Designing a Minibinder against an NTF2 Family Protein from Bacteroidota

The target is a nuclear transport factor 2 family protein from Bacteroidota, and the sequence shown may be one domain of it.

Target sequence: MWLNGRSSTAPSGTKNSMPWMPSWRKSTNLPKTKNSVYFSAKRQYMETRLMIEAVLDIFIGADERDWDRCLRAFAPTVHLDYTSMAGGQPADLPAAAIVDAWKGFLPRFKATHHQLGNFTVSVKGEEAIVFFYGTATHYFPAGTGGNVWTVVGTYDAKLIQQDGRWKVSMLRLNLKYQDGNLALPELAGAAAS

Starting binder, 63 residues: MTDKERLEALAKEFDEKIKNAKNLPERSQIVSQASFRLMMEFGGTDLTKEVSELEKKFWRKIR

Every structure and every outcome below is computed, a prediction model's view of the interface and not a laboratory measurement.

1. The first design carries two substitutions in the binder, Gln29→Ser and Glu55→Ile, and is expected to fall far short of the starting design, which stays the current lead. Gln29, on helix 2, has no steady contact with the target. Glu55, on helix 3, forms a salt bridge with target Arg108 and lies against target Glu186. With both changes, neither position has a reliable predicted placement. Isoleucine has no charge to offer Arg108, which probably contributes, though the pair is not separated here.

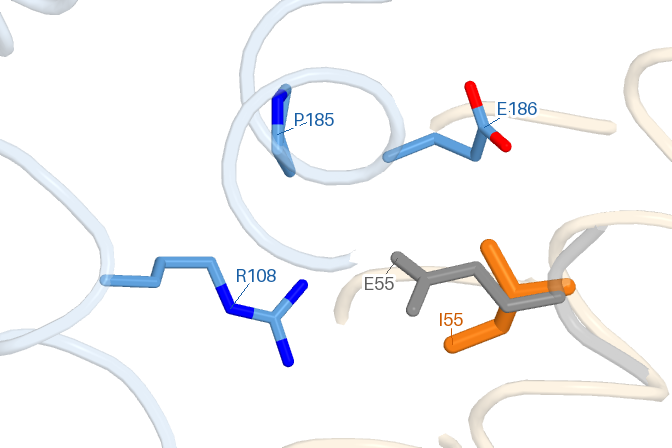
Binder Glu55→Ile near target Arg108, Pro185 and Glu186, with the old side chain gray, the new one orange and the target's residues blue. Throughout, dashed lines are the polar contacts of just the one model drawn; the text goes by what most predictions agree on, which may be fewer bonds.

2. Provided Met39→Phe and Gly44→Gln are present, the binder's hold on the target is predicted to loosen greatly, so the current lead is unchanged. Met39, on helix 2, rests against target Phe105. Gly44, in the loop after that helix, only grazes target Asp100 and Ala101. The model no longer settles on a dependable position for either residue. Both new side chains are bulkier or more rigid than the old ones, so crowding is a plausible cause, but the design cannot say which matters more.

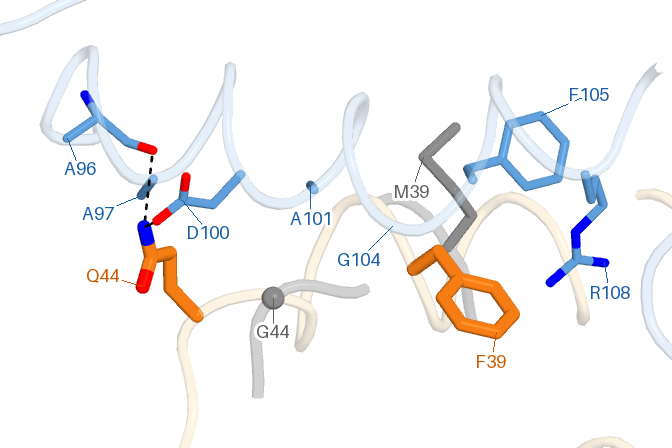
Binder Met39→Phe and Gly44→Gln near target Ala96, Ala97, Asp100, Ala101, Gly104, Phe105 and Arg108.

3. Ser28→Phe with Phe36→Tyr: predicted binding deteriorates sharply versus the current lead, which is kept. Both residues sit on helix 2. Ser28 has no steady target contact, while Phe36 lies against target Tyr82, Met85 and Ala86, a largely nonpolar patch. No trustworthy pose remains for either new side chain. The tyrosine brings a polar hydroxyl to that patch and the phenylalanine brings bulk to position 28; either could be responsible.

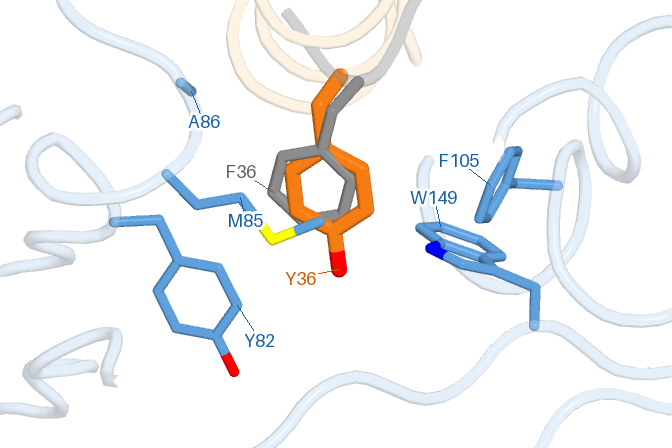
Binder Phe36→Tyr near target Tyr82, Met85, Ala86, Phe105 and Trp149.

4. Relative to the current lead, Phe36→Met and Gly44→Ala leave the predicted association with the target about the same, and the lead is not replaced. Met36 gives up Tyr82 but keeps Met85 and Ala86, and it adds target Phe105, Trp149 and Pro185. Ala44 now touches target Ala97, and binder Arg37 gains contact with target Gly88. Methionine is also nonpolar, which probably lets it stand in for phenylalanine here.

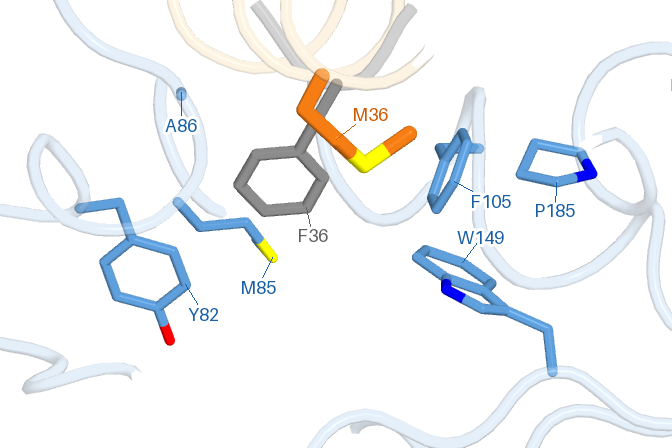
Binder Phe36→Met near target Tyr82, Met85, Ala86, Phe105, Trp149 and Pro185.

5. Given Ser35→Thr and Ser52→Lys, the design is expected to surpass the current lead, and it becomes the new one. Position 35, on helix 2, merely brushes target Pro185 both before and after. Position 52, on helix 3, changes more: the serine has no steady target contact, whereas the lysine hydrogen-bonds to the backbone of target Gly189 and to target Ser193. The longer, polar lysine can probably reach groups that serine does not, although the two substitutions are not tested apart.

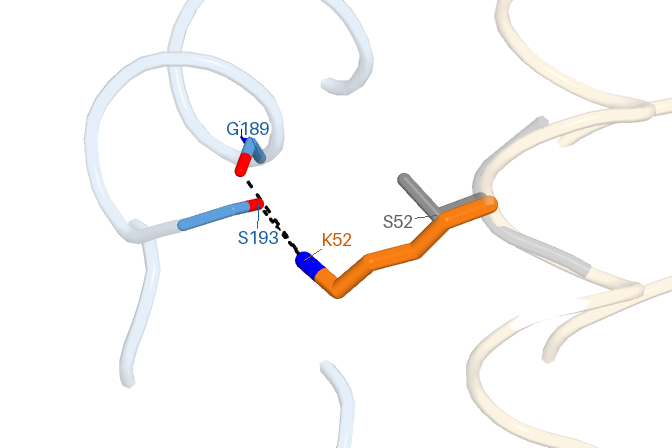
Binder Ser52→Lys near target Gly189 and Ser193.

6. Provided Gly44→Leu is present, the binder's hold on the target is predicted to loosen greatly; the current lead remains. This is a single substitution, so the effect belongs to it. Glycine at this loop position lightly touches target Asp100 and Ala101. With leucine, the model finds no reliable placement. A bulky nonpolar side chain probably does not fit so close to the target's helix, beside a charged aspartate.

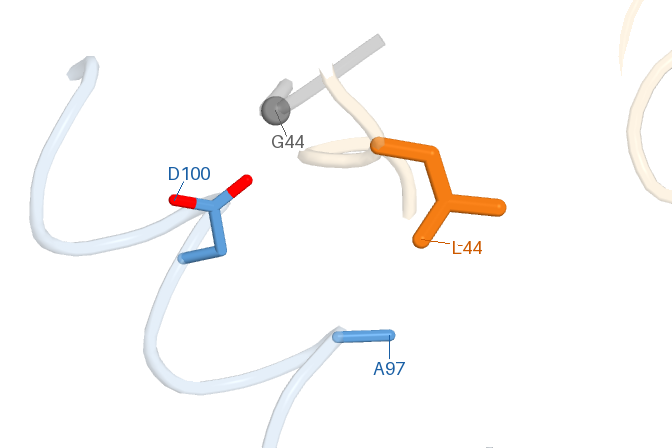
Binder Gly44→Leu near target Ala97 and Asp100.

7. Ser28→Thr with Ser32→Asn: predicted binding improves greatly over the current lead, and this design takes its place. Both positions face the target from helix 2. Ser28 only skims target Leu182, while Thr28 rests firmly on Leu182 and Ala183. Ser32 hydrogen-bonds to target Gln178; Asn32 exchanges that for a hydrogen bond to the backbone of Leu182 and contact with Trp149 and Leu182. Lys52 loses its hydrogen bond to the Gly189 backbone. The likely reason is that both side chains are slightly larger and fill more of the surface while staying partly polar. The gain belongs to the pair.

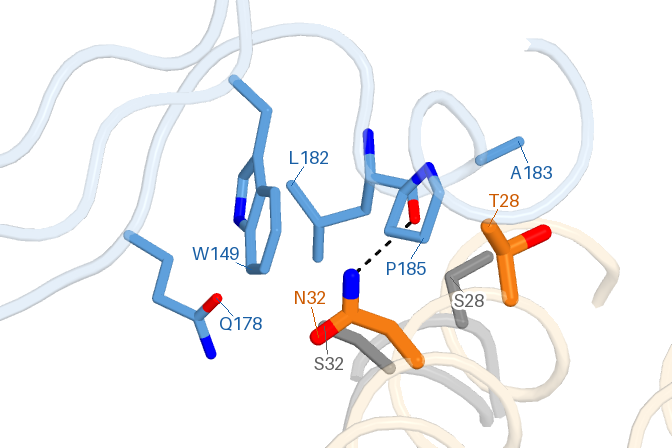
Binder Ser28→Thr and Ser32→Asn near target Trp149, Gln178, Leu182, Ala183 and Pro185.

8. Relative to the current lead, Met40→Val strengthens the predicted association with the target, and the design becomes the new lead. Met40, on helix 2, touches target Leu80 and Tyr82; the shorter valine keeps only Tyr82. Elsewhere, Arg37 gains contact with target Gly88. Since the substituted residue itself makes fewer contacts, the contacts do not clearly explain the gain. A compact nonpolar side chain appears to be enough at this position.

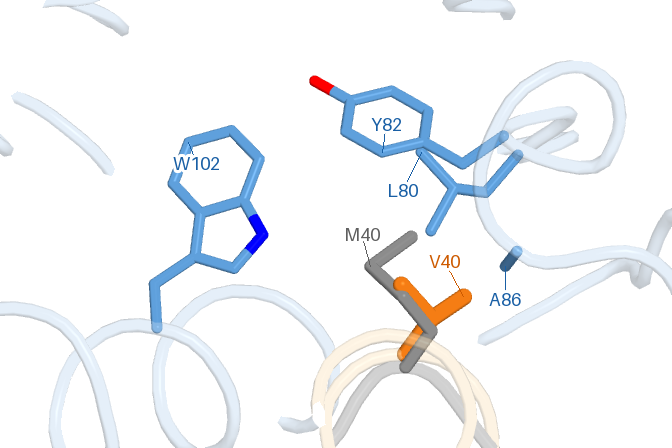
Binder Met40→Val near target Leu80, Tyr82, Ala86 and Trp102.

9. Given Glu41→Lys and Glu55→Phe, the design is expected to fall far short of the current lead, which stands. Glu41, at the end of helix 2, lightly touches target Gly87, Gly88 and Gln89. Glu55 holds its salt bridge with target Arg108. After the substitutions, neither side chain has a dependable position. Phenylalanine cannot pair with the arginine's charge, a likely part of the loss, but the charge reversal at position 41 may also contribute.

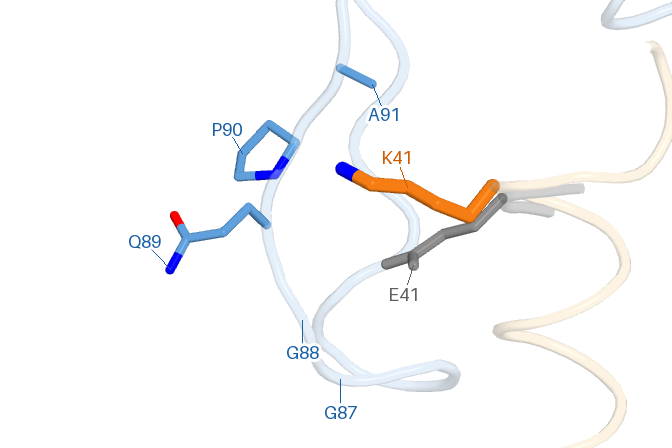
Binder Glu41→Lys near target Gly87, Gly88, Gln89, Pro90 and Ala91.

10. Provided Gly44→Thr and Arg63→Gln are present, the binder's hold on the target is predicted to loosen, and the current lead is kept. Thr44 presses more closely on target Ala97, Asp100 and Ala101, which glycine only grazes. Arg63, in the loop at the binder's end, gives up a salt bridge with target Glu186, and Gln63 makes no steady contact. Binder Glu55 is then left near Glu186, a like charge. More contact at position 44 does not rescue the design, and the pair leaves the cause open.

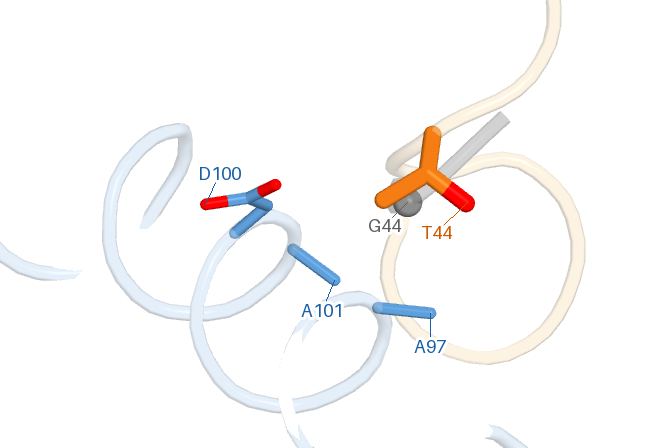
Binder Gly44→Thr near target Ala97, Asp100 and Ala101.

11. Glu41→Phe with Glu55→Ser: predicted binding deteriorates versus the current lead, which is retained. Phe41 gains target Leu80, Tyr82 and Ala91, but Ser55 loses the salt bridge with Arg108 and only brushes Glu186. Around them, binder Val31, Asn32 and Thr35 pick up contacts with Glu186 or Gln178, while Met39, Val40 and Trp59 each lose one. The lost charge pairing probably outweighs the new nonpolar contact, though the substitutions arrive together.

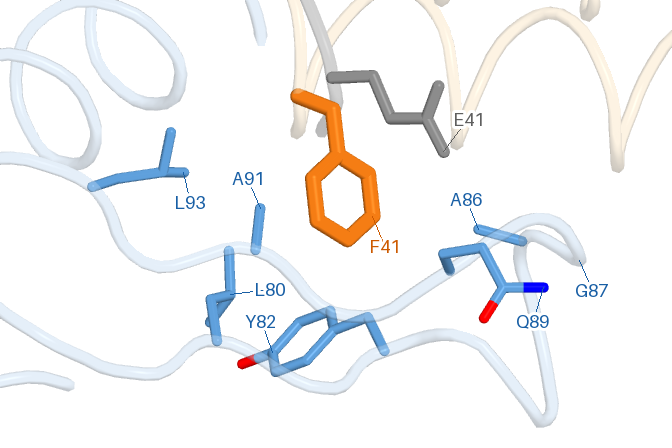
Binder Glu41→Phe near target Leu80, Tyr82, Ala86, Gly87, Gln89, Ala91 and Leu93.

12. Relative to the current lead, Arg63→Ala leaves the predicted association with the target about the same, so the lead does not change. The arginine's salt bridge with target Glu186 disappears, and alanine puts nothing in its place. Glu55 again sits near the like-charged Glu186. As a lone substitution, this suggests that the Arg63 salt bridge adds little to the predicted binding, perhaps because it lies in an end loop.

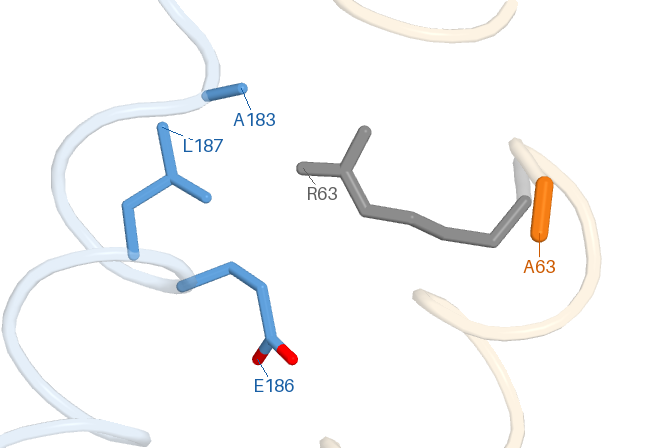
Binder Arg63→Ala near target Ala183, Glu186 and Leu187.

13. Given Glu41→Tyr, the design is expected to roughly equal the current lead, which stays in place. Tyr41 hydrogen-bonds to the backbone of target Leu80 and Tyr82 and lies against Leu80, Pro90 and Ala91, far more contact than Glu41 makes. The binder's pose shifts, however: Val31, Asn32 and Thr35 gain contacts, while Gln29, Met39 and Trp59 lose theirs with Leu182, Ala101 and Ala183. Gains and losses probably offset one another.

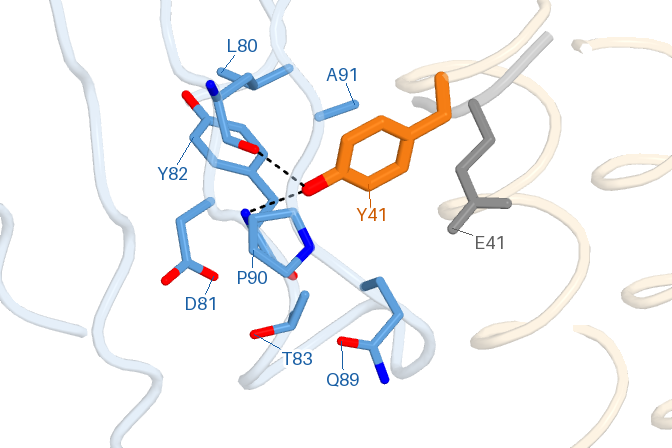
Binder Glu41→Tyr near target Leu80, Asp81, Tyr82, Thr83, Gln89, Pro90 and Ala91.

14. Provided Phe36→Tyr and Arg37→Leu are present, the binder's hold on the target is predicted to loosen, and the current lead remains. Tyr36 keeps Tyr82, Met85 and Ala86 and adds target Phe105 and Trp149. Leu37 still touches Ala86 and Gly88 but loses Gly87 and the arginine's hydrogen bond to the backbone of Ala86. Leucine cannot make that bond, which may account for part of the loss; the tyrosine's share is unknown.

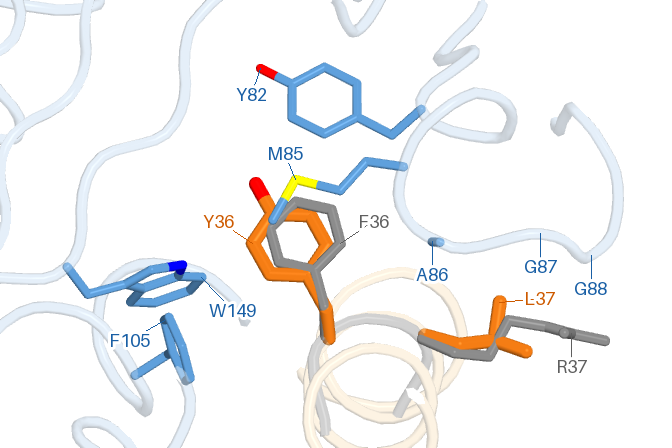
Binder Phe36→Tyr and Arg37→Leu near target Tyr82, Met85, Ala86, Gly87, Gly88, Phe105 and Trp149.

15. Glu41→Met with Gly44→Asn: predicted binding deteriorates versus the current lead, which is kept. Met41 lies on target Tyr82 and Thr83, and Asn44 only grazes Ala97, losing its light touch on Asp100 and Ala101. Asn32 gains a hydrogen bond to Gln178, and the backbone of Val40 gains one to Trp102. Phe36 trades Ala86 for Trp149, while Met39 and Trp59 lose Ala101 and Ala183. With so many exchanges, the contacts do not single out a cause.

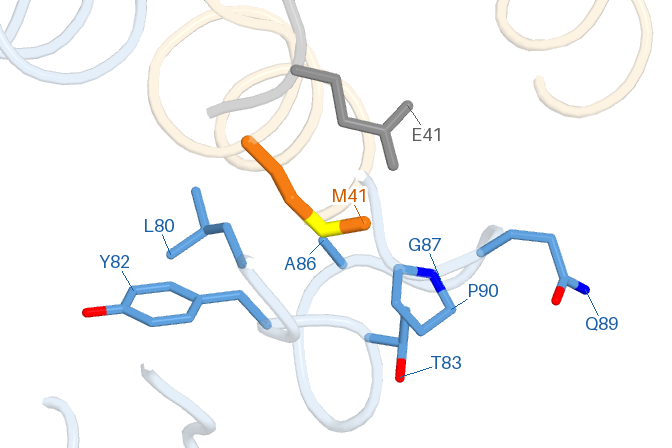
Binder Glu41→Met near target Leu80, Tyr82, Thr83, Ala86, Gly87, Gln89 and Pro90.

16. Relative to the current lead, Phe36→Tyr and Arg37→Ile greatly weaken the predicted association with the target, so the lead stands. Neither new side chain has a reliable placement. In the lead, Phe36 covers Tyr82, Met85 and Ala86, while Arg37 hydrogen-bonds to the backbone of Ala86 and lies along Ala86, Gly87 and Gly88. Isoleucine, like leucine, cannot supply that hydrogen bond, a probable but unisolated factor.

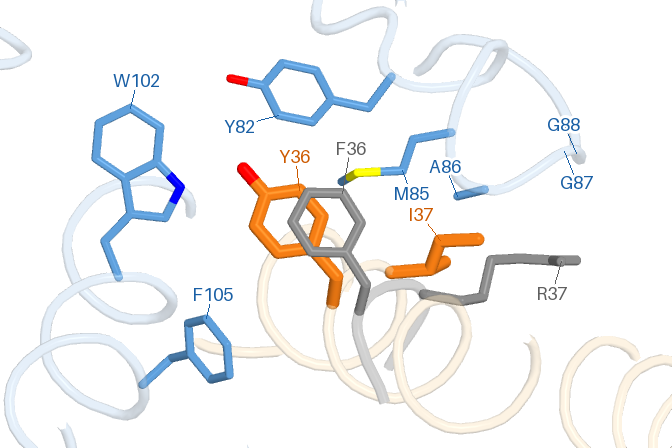
Binder Phe36→Tyr and Arg37→Ile near target Tyr82, Met85, Ala86, Gly87, Gly88, Trp102 and Phe105.

17. Given Gln33→Asn and Val40→Met, the design is expected to fall far short of the current lead, which is retained. Asn33 keeps the hydrogen bond to the backbone of target Met85 and gains one to Gln178, but swaps contact with Ala86 for Met85. Met40 moves from Tyr82 to Trp102 and Phe105. Nearby, Phe36 and Arg37 lose interactions with Ala86, and Met39 loses Ala101. The shorter asparagine may disturb this region, but the contacts do not fully explain so large a drop.

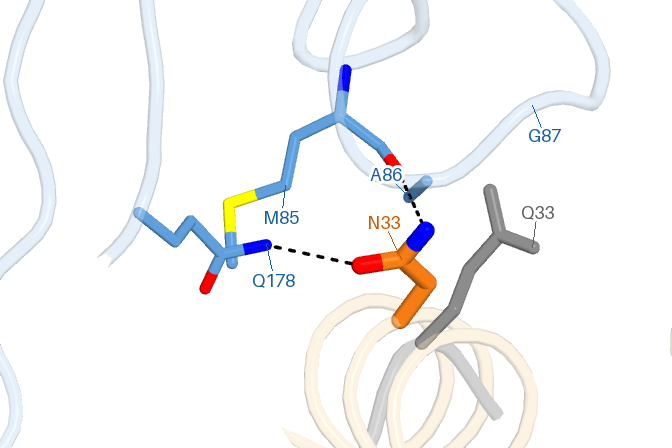
Binder Gln33→Asn near target Met85, Ala86, Gly87 and Gln178.

18. Provided Leu24→Pro and Phe36→Met are present, the binder's hold on the target is predicted to stay about the same, and the current lead is not displaced. Position 24, near the start of helix 2, has no steady target contact with either residue. Met36 gives up Tyr82, keeps Met85 and Ala86, and adds Phe105 and Trp149. One nonpolar side chain again seems able to replace the other.

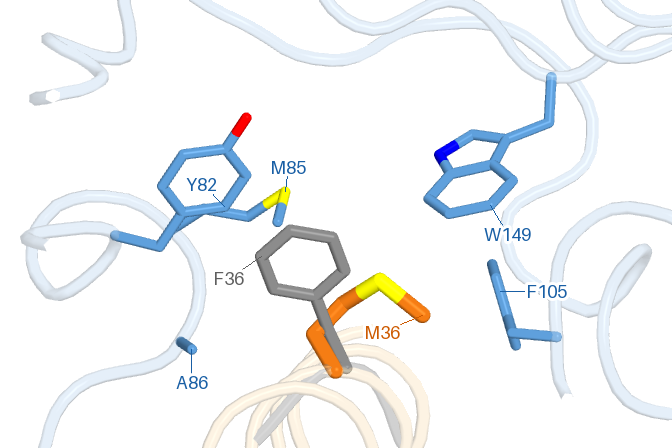
Binder Phe36→Met near target Tyr82, Met85, Ala86, Phe105 and Trp149.

The overall best is therefore the design from the eighth trial, which combines Ser28→Thr, Ser32→Asn, Ser35→Thr, Met40→Val and Ser52→Lys and is predicted to bind far better than the starting design.

Final binder: MTDKERLEALAKEFDEKIKNAKNLPERTQIVNQATFRLMVEFGGTDLTKEVKELEKKFWRKIR

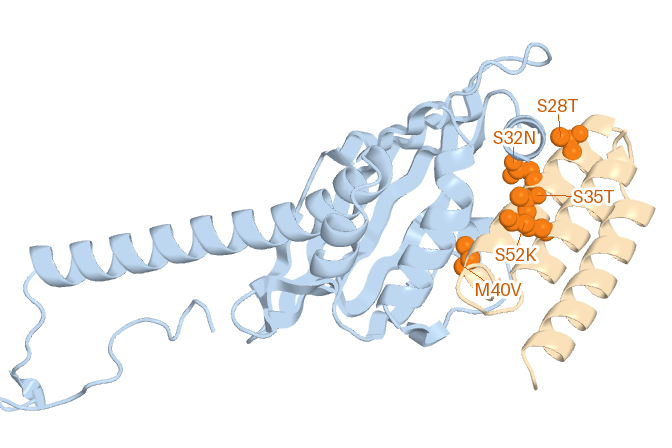
The whole final complex, with the target pale blue, the binder pale orange and the side chains that differ from the start shown as orange spheres.

What this target wants from a binder

The predictions favor a helix 2 that mixes small polar and nonpolar side chains. Threonine at 28 and asparagine at 32 suit the surface around target Leu182, Ala183 and Trp149, and together they accompany the largest gain. Position 36 needs a nonpolar side chain against Met85 and Ala86: phenylalanine and methionine look interchangeable, while tyrosine appears only in weaker designs, always with a partner. Valine is preferred to methionine at 40.

Polar reach matters alongside this. Gln33 and Arg37 hydrogen-bond to the backbone of Met85 and Ala86, and every design that replaces either is predicted to be weaker, though never through that change alone. On helix 3, Glu55 pairs with target Arg108, and isoleucine, phenylalanine and serine there all accompany losses, again with partners. Lysine at 52 probably helps by reaching Ser193. Arg63 seems dispensable, since alanine there costs little.

The main thing to avoid is bulk at loop position 44. Leucine alone is predicted to be very damaging, and glutamine, threonine and asparagine appear only in weaker designs; alanine is tolerated alongside Met36. Position 41 accepts tyrosine without benefit, a reminder that added contacts do not ensure stronger predicted binding when they shift the rest of the interface.